Interviewer: The target is a bacterial corrinoid adenosyltransferase: MNSDKVKKGLVIVYTGEGKGKTSAALGGVLRAFGHGFKIKVFHFIKKDSGSGEQKVLRQLGIEVETLGKGFTWNSENIEDDIRLARNGWTKAANDILSGDYDLIVLDELNYVLDYAFLDSEMIIETLRKKPQNLHVIITGRGAPDNLVEFADLVTEMKMVKHPYHSMGLKAQKGVEY

The starting design is a 63-residue minibinder: HYRDWSADELFARLDELRAAARELAKYRTEESRQRILRLYREMKRVARYLKENHGIEYEDEGD

Backbone model:
């Protein structure tokens, strides 16, 4: 019963090659928002401000930071891409350690890890220092083994069937953005 | 070479390069990091061919 007075903030990872990782994280945001949680969402890729979920997050007044702003695949300057990723992580790390939030979402974190712009051990070092009550949800394909071992909850989204591969369909409004 | 590739072939190449980079990232060495950067440069080249030859702006597909 004494353990019920102090809840441990969880580190939650949604990974795997299948769709649904960001939707699962946004489900967590919705639940937390309904309980009056202070929430911040970080996107580690460029997000379309016109997407359905971005519109709703803005309407609810939930803090959202998009850390891929300024990135383009057409740019030849890799050092700018690395700087954007590292600066974005610095902002996220500061907020994680601030004590100001009940839930932080690190959406698509795999993009800074896949290209080794950040070391996953750096991420884990920050998470070890987080306030005890802070929940952190991380999304991204190919979560590295050290992050999976560290996290409290890991869900792998398996791609069983995909419309692009089986039907040649493009991403559809309201379902995929 | 990439100049003659279809959009589908270029997308497949991008998927291959990303997967290779992710595998190399597991080693967490300076050698693997340098190899990843070469793969990342190649991805930028492939994305340029997608834009120039097929009119497609490559974006990372989120969830």
């Amino acid at each position: 019963m004494n353990s019920d007075k102090v809840k441990k903030g969880l580190v939650i990872v949604y990974t795997g090659e299948g769709k649904g990782k960001t939707s699962a994280a946004l489900g967590g945001v919705l639940r937390a928002f309904g309980h009056g949680f202070k929430i911040k969402v970080f996107h580690f890729i460029k997000k379309d401000s016109g997407s359905g979920e971005q519109k709703v997050l803005r309407q609810l007044g939930i803090e959202v930071e998009t850390l891929g702003k300024g990135f383009t695949w057409n740019s030849e300057n890799i050092e700018d891409d690395i700087r954007l990723a590292r600066n974005g992580w610095t902002k996220a790390a500061n907020d994680i350690l601030s004590g100001d939030y009940d839930l932080i979402v690190l959406d698509e974190l795999n993009y800074v890890l896949d290209y080794a712009f950040l070391d996953s051990e750096m991420i884990i070092e920050t998470l070890r220092k987080k306030p005890q009550n802070l929940h952190v949800i991380i999304t991204g394909r190919g979560a590295p083994d050290n992050l999976v071992e560290f996290a409290d909850l890991v869900t792998e989204m398996k791609m069983v069937k995909h419309p692009y591969h089986s039907m040649g369909l493009k991403a559809q409004k309201g379902v995929e953005y | 070479h990439y100049r003659d590739w279809s959009a589908d072939e270029l997308f497949a190449r991008l998927d291959e390069l990303r997967a290779a980079a992710r595998e190399l990232a597991k080693y967490r060495t300076e050698e693997s990091r340098q190899r990843i950067l070469r793969l990342y440069r190649e991805m930028k080249r492939v994305a340029r061919y997608l834009k120039e030859n097929h009119g497609i702006e490559y974006e990372d597909e989120g969830d």

Designer: Every structure and binding effect here is a model's prediction, untested by experiment.

Interviewer: True or false: M43F in the binder strengthens predicted binding.

Designer: True, it improves. In the binder's second helix, M43 lies against target W73 and Y115; phenylalanine keeps Y115 and trades W73 for F71. A ring plausibly suits these aromatic neighbours, though the pose also shifts, bringing binder D8 against target Y164 and H165. This becomes the working design.

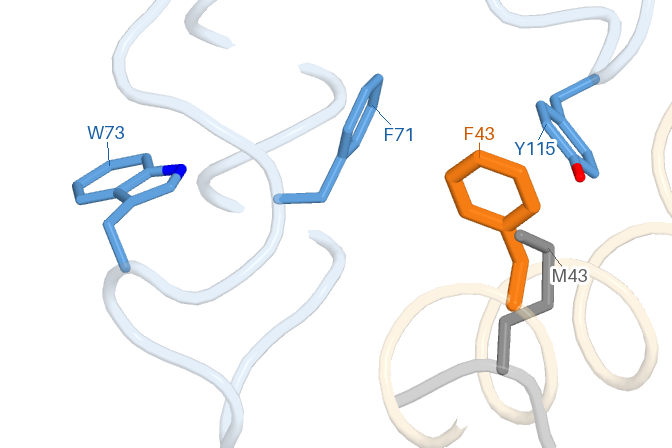
M43F beside target F71, W73 and Y115, with the old side chain gray, the new one orange and target residues blue. Throughout, dashed lines are the polar contacts of just the one model drawn; a bond that most other predictions lack is treated as absent in the text.

Interviewer: Would E61D with D63E leave predicted binding unaffected?

Designer: No, it would rise. In the binder's tail, E61 hydrogen-bonds through its backbone to target K19. The shorter D61 forms a salt bridge with target K21 and hydrogen-bonds to the backbone of K21 and T22, a loop-to-helix junction that seems to suit a carboxylate. E63 rests on target K19, where D63 has no stable partner. Both substitutions join the working design.

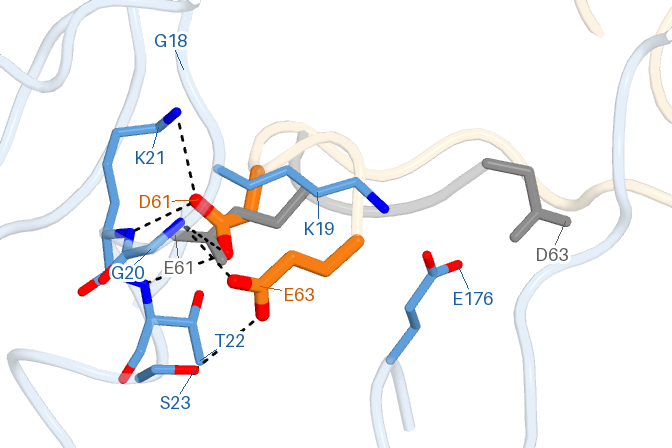
E61D and D63E near target K19, K21 and T22.

Interviewer: Does R28K with E63R weaken or strengthen binding?

Designer: It is predicted to weaken it. Either residue at binder loop position 28 pairs with target D119, while R63 leaves target K19 to hydrogen-bond with H165. Reversing the charge near a lysine may be the cost, but the substitutions aren't tested apart. Neither is kept.

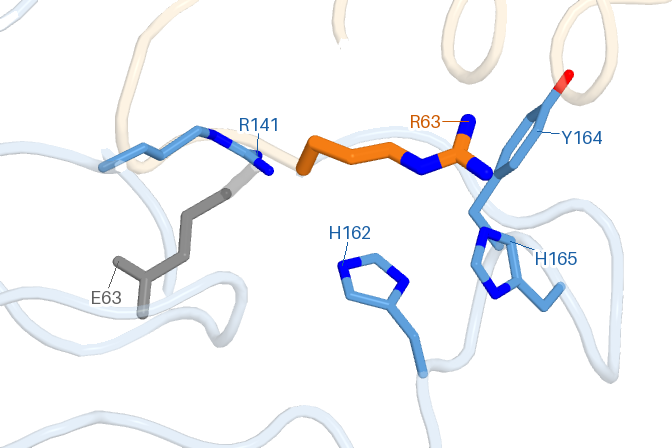
E63R near target R141 and H165, with the old binder laid onto the new pose.

Interviewer: True or false: R41K with K51D improves predicted binding.

Designer: False; it gets much weaker. On the second helix, R41 lies against target I78, which lysine only grazes. K51 hydrogen-bonds to target T72, whereas aspartate finds no lasting contact, despite removing a like charge near target K47. Reach may matter at both positions. The working design stays.

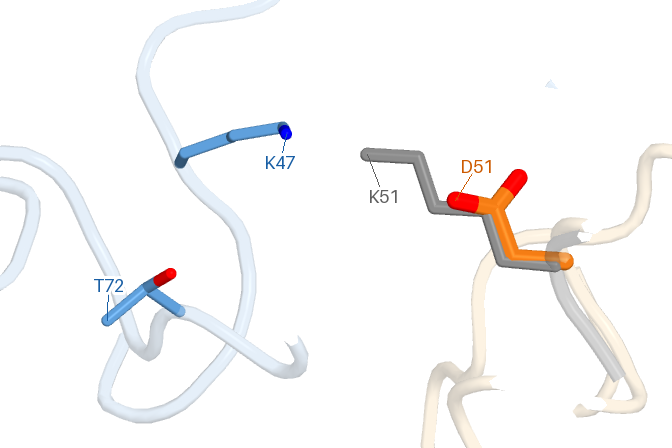
K51D beside target K47 and T72.

Interviewer: Is it true that D8A with Y40K would leave binding unaffected?

Designer: No, predicted binding would drop sharply, with no reliable pose. First-helix D8 normally meets target Y164 and H165. Second-helix Y40 sits among target F71, I78, Y115 and F117 and hydrogen-bonds to D81. Lysine could pair with that acid but probably fills the greasy surroundings poorly. The pair is dropped.

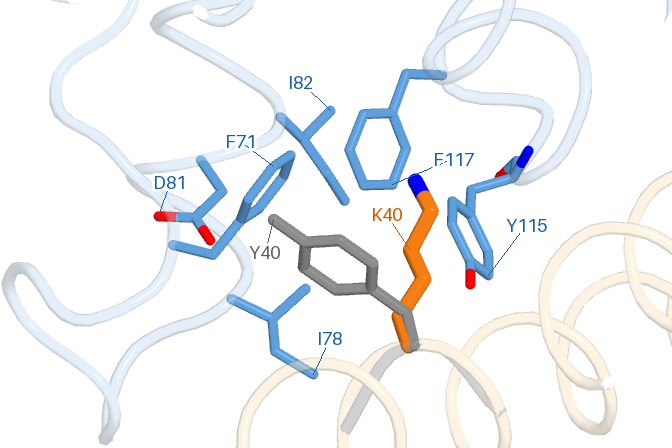
Y40K laid onto the earlier pose, among target F71, I78, D81, Y115 and F117.

Interviewer: Does E57K weaken or strengthen predicted binding?

Designer: It weakens it greatly. E57, in the tail, forms a salt bridge with target K47; lysine has no steady partner and presumably repels it. The pose shifts too, separating binder Y40 from target F71. Glutamate stays.

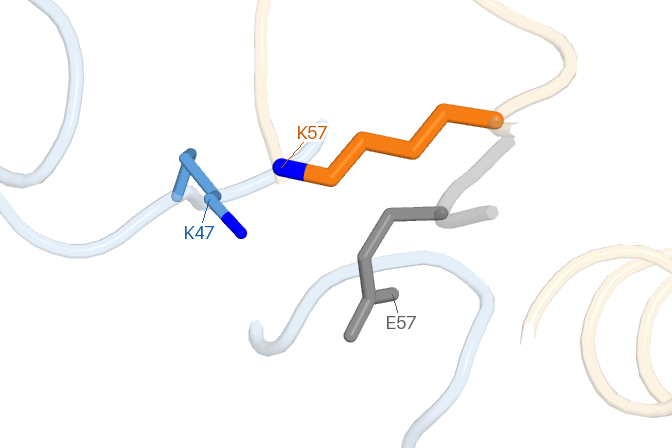
E57K beside target K47.

Interviewer: True or false: D8A alone strengthens binding.

Designer: False; the prediction is essentially unchanged, and the working design keeps D8. Alanine barely reaches target Y164 and H165 and gives up the hydrogen bond to H165's backbone, so these contacts seem dispensable. That points to Y40K as the main problem in the earlier pair.

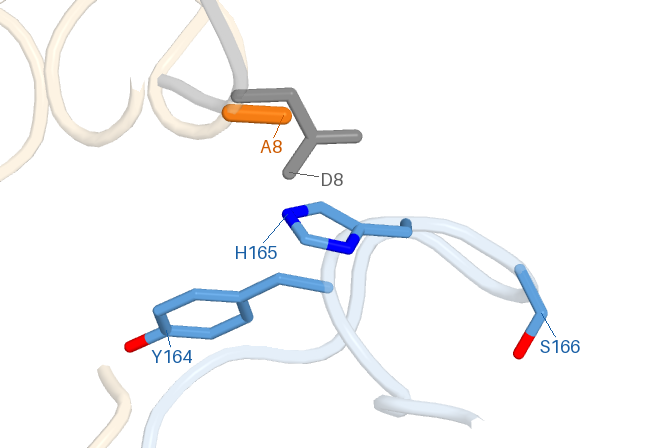
D8A beside target Y164 and H165.

Interviewer: Would D15F with F43E leave predicted binding as it is?

Designer: No, it would fall steeply, and no convincing pose emerges. D15F removes the first helix's salt bridge to target R141, while F43E puts a charge where a ring meets target F71 and Y115. Either could be responsible, and both are discarded.

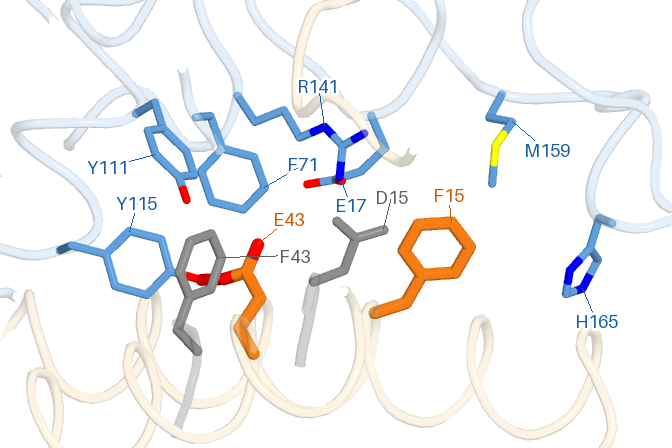
D15F and F43E near target E17, F71, Y115 and R141.

Interviewer: Does K51N with E63H weaken or strengthen binding?

Designer: It weakens it in the model. Asparagine still touches target T72 but lacks the lysine's hydrogen bond. Histidine moves the binder's end from target K19 to M159 and H165. The new contacts apparently don't make up the losses, so the working design stands.

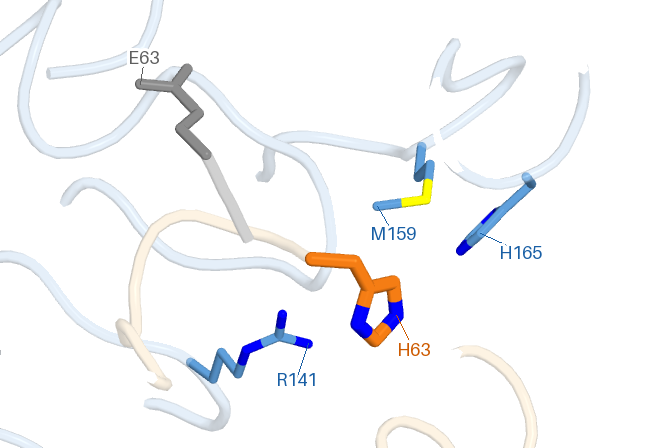
E63H near target M159 and H165, with the old binder laid onto the new pose.

Interviewer: True or false: D61P strengthens predicted binding.

Designer: False; it becomes far weaker. Proline rests on target R141 and can reproduce neither the salt bridge to K21 nor the hydrogen bonds to the K21 and T22 backbone. Binder Y40 and F43 also lose target F71. The aspartate looks like an anchor for the tail, and it stays.

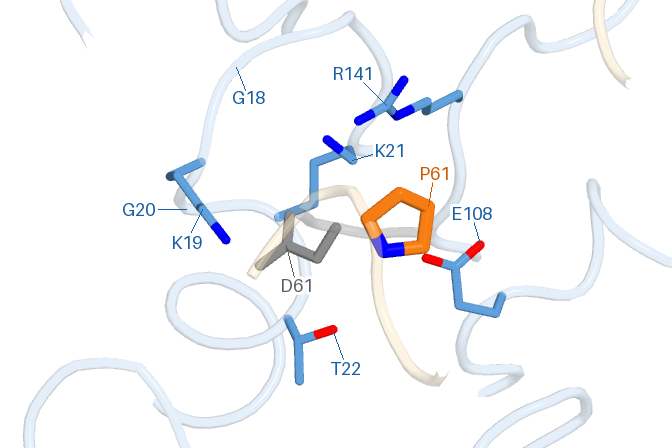
D61P near target K21, T22 and R141.

Interviewer: Is it true that R18K would leave binding unaffected?

Designer: No, a large drop is predicted, without a dependable pose. From the first helix, R18 lies against target Y111, Y115 and R141 and pairs with D114. Lysine keeps the charge, so arginine's flat, branched tip probably matters, being suited to both stacking and hydrogen bonding. Arginine stays.

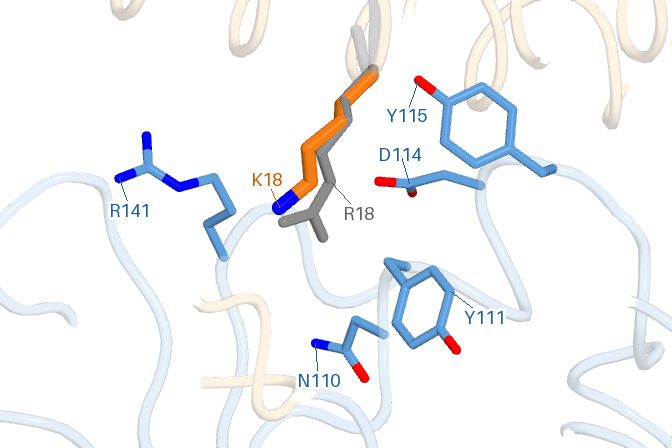
R18K laid onto the earlier pose, among target Y111, D114, Y115 and R141.

Interviewer: Does F11V with L37I weaken or strengthen predicted binding?

Designer: It weakens it greatly. First-helix F11 rests on target Y164, a contact the smaller valine doesn't hold. Second-helix I37 meets target I78 more fully than leucine does, but binder R41 loses I78 and F43 loses target F71. Both new residues are beta-branched, which may also strain the helices. Neither is adopted.

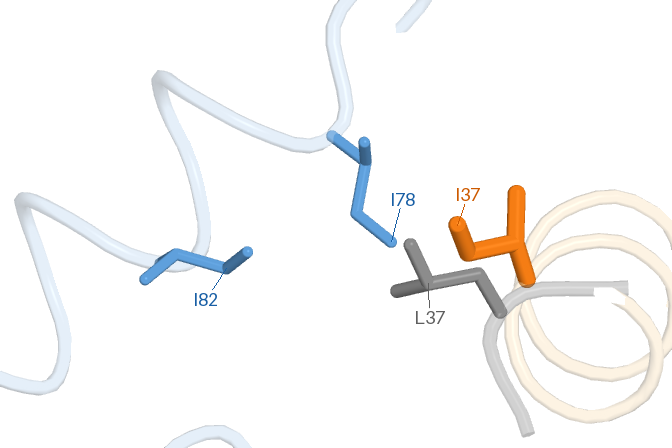
L37I beside target I78 and I82.

Interviewer: True or false: I36T with F43H improves binding.

Designer: False; predicted binding is much weaker. Second-helix position 36 still touches target Y115. H43 hydrogen-bonds to target Y111 and Y115 but loses F71, as does binder Y40. Both substitutions add polarity to a patch that seems to prefer hydrophobic partners, though their shares are unknown. The working design is unchanged.

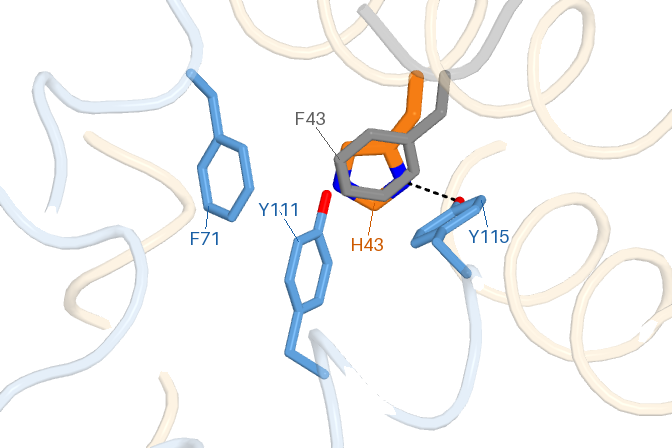
F43H among target F71, Y111 and Y115.

Interviewer: Would Y40W leave predicted binding unaffected?

Designer: No, it would drop a long way. Tryptophan keeps target I78, Y115, F117 and the hydrogen bond to D81, but loses F71, and binder R22 loses its hydrogen bond to target G142's backbone. The larger ring may disturb the fit, though these changes hardly explain so large a fall. Tyrosine stays.

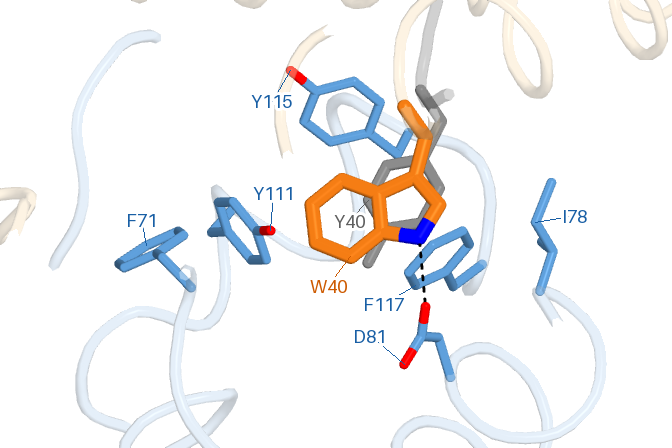
Y40W among target F71, I78, D81, Y115 and F117.

Interviewer: Does R22E weaken or strengthen binding?

Designer: The model has it weakening severely, with no trustworthy pose. First-helix R22 forms a salt bridge with target D114 and hydrogen-bonds to G142's backbone. Glutamate would face an acid with its own negative charge and have no hydrogen to donate. It is rejected.

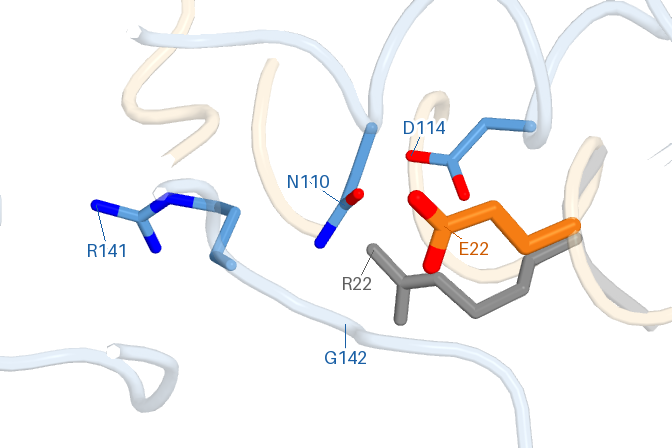
R22E laid onto the earlier pose, beside target D114 and G142.

Interviewer: True or false: F11I with E59Q strengthens predicted binding.

Designer: False; it gets weaker. Glutamine removes a like charge between the tail and target E108, but makes only glancing contacts. Isoleucine, like valine, fails to hold target Y164. That suggests position 11 prefers a ring, although neither replacement is tested alone. The pair is set aside.

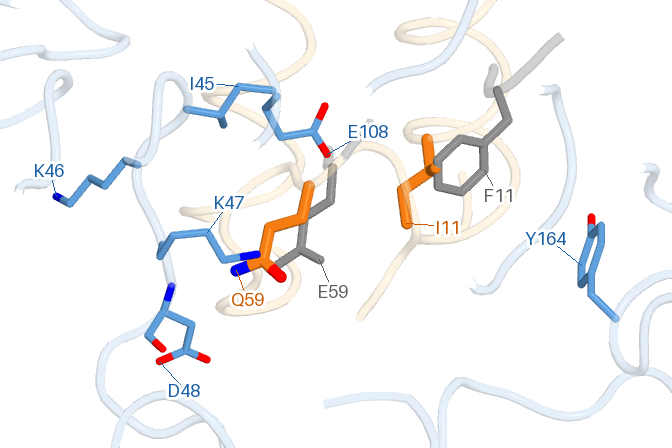
F11I and E59Q near target K47, E108 and Y164.

Interviewer: Which design is best overall?

Designer: The working design with M43F, E61D and D63E, which is predicted to bind far better than the start, with a confidently modelled interface: HYRDWSADELFARLDELRAAARELAKYRTEESRQRILRLYREFKRVARYLKENHGIEYEDDGE

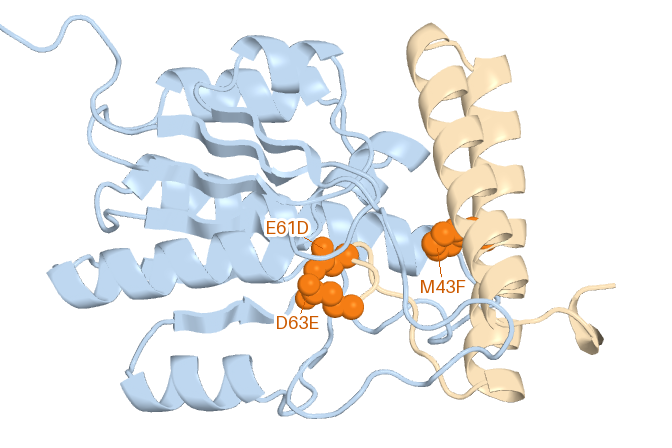
The final complex, with the target pale blue, the binder pale orange and side chains that differ from the start as orange spheres.

Interviewer: What does this target want from a binder?

Designer: The predictions favor a fitted hydrophobic centre, with binder Y40 and F43 against target F71 and Y115, and Y40 also hydrogen-bonding to target D81. Beside it, they favor arginines at binder positions 18 and 22, facing target D114. In the tail they favor acids: E57 for target K47, and D61 for the K21 and T22 site.

Evidence from paired substitutions is less certain, but supports keeping binder F11, D15, I36, R41, K51 and E63. Position 8 tolerates alanine.

The predictions disfavor reversing charges in salt bridges, proline at 61 and, probably, added polarity in the hydrophobic centre. Even similar-looking replacements need care: lysine at 18 and tryptophan at 40 each carry a large predicted cost.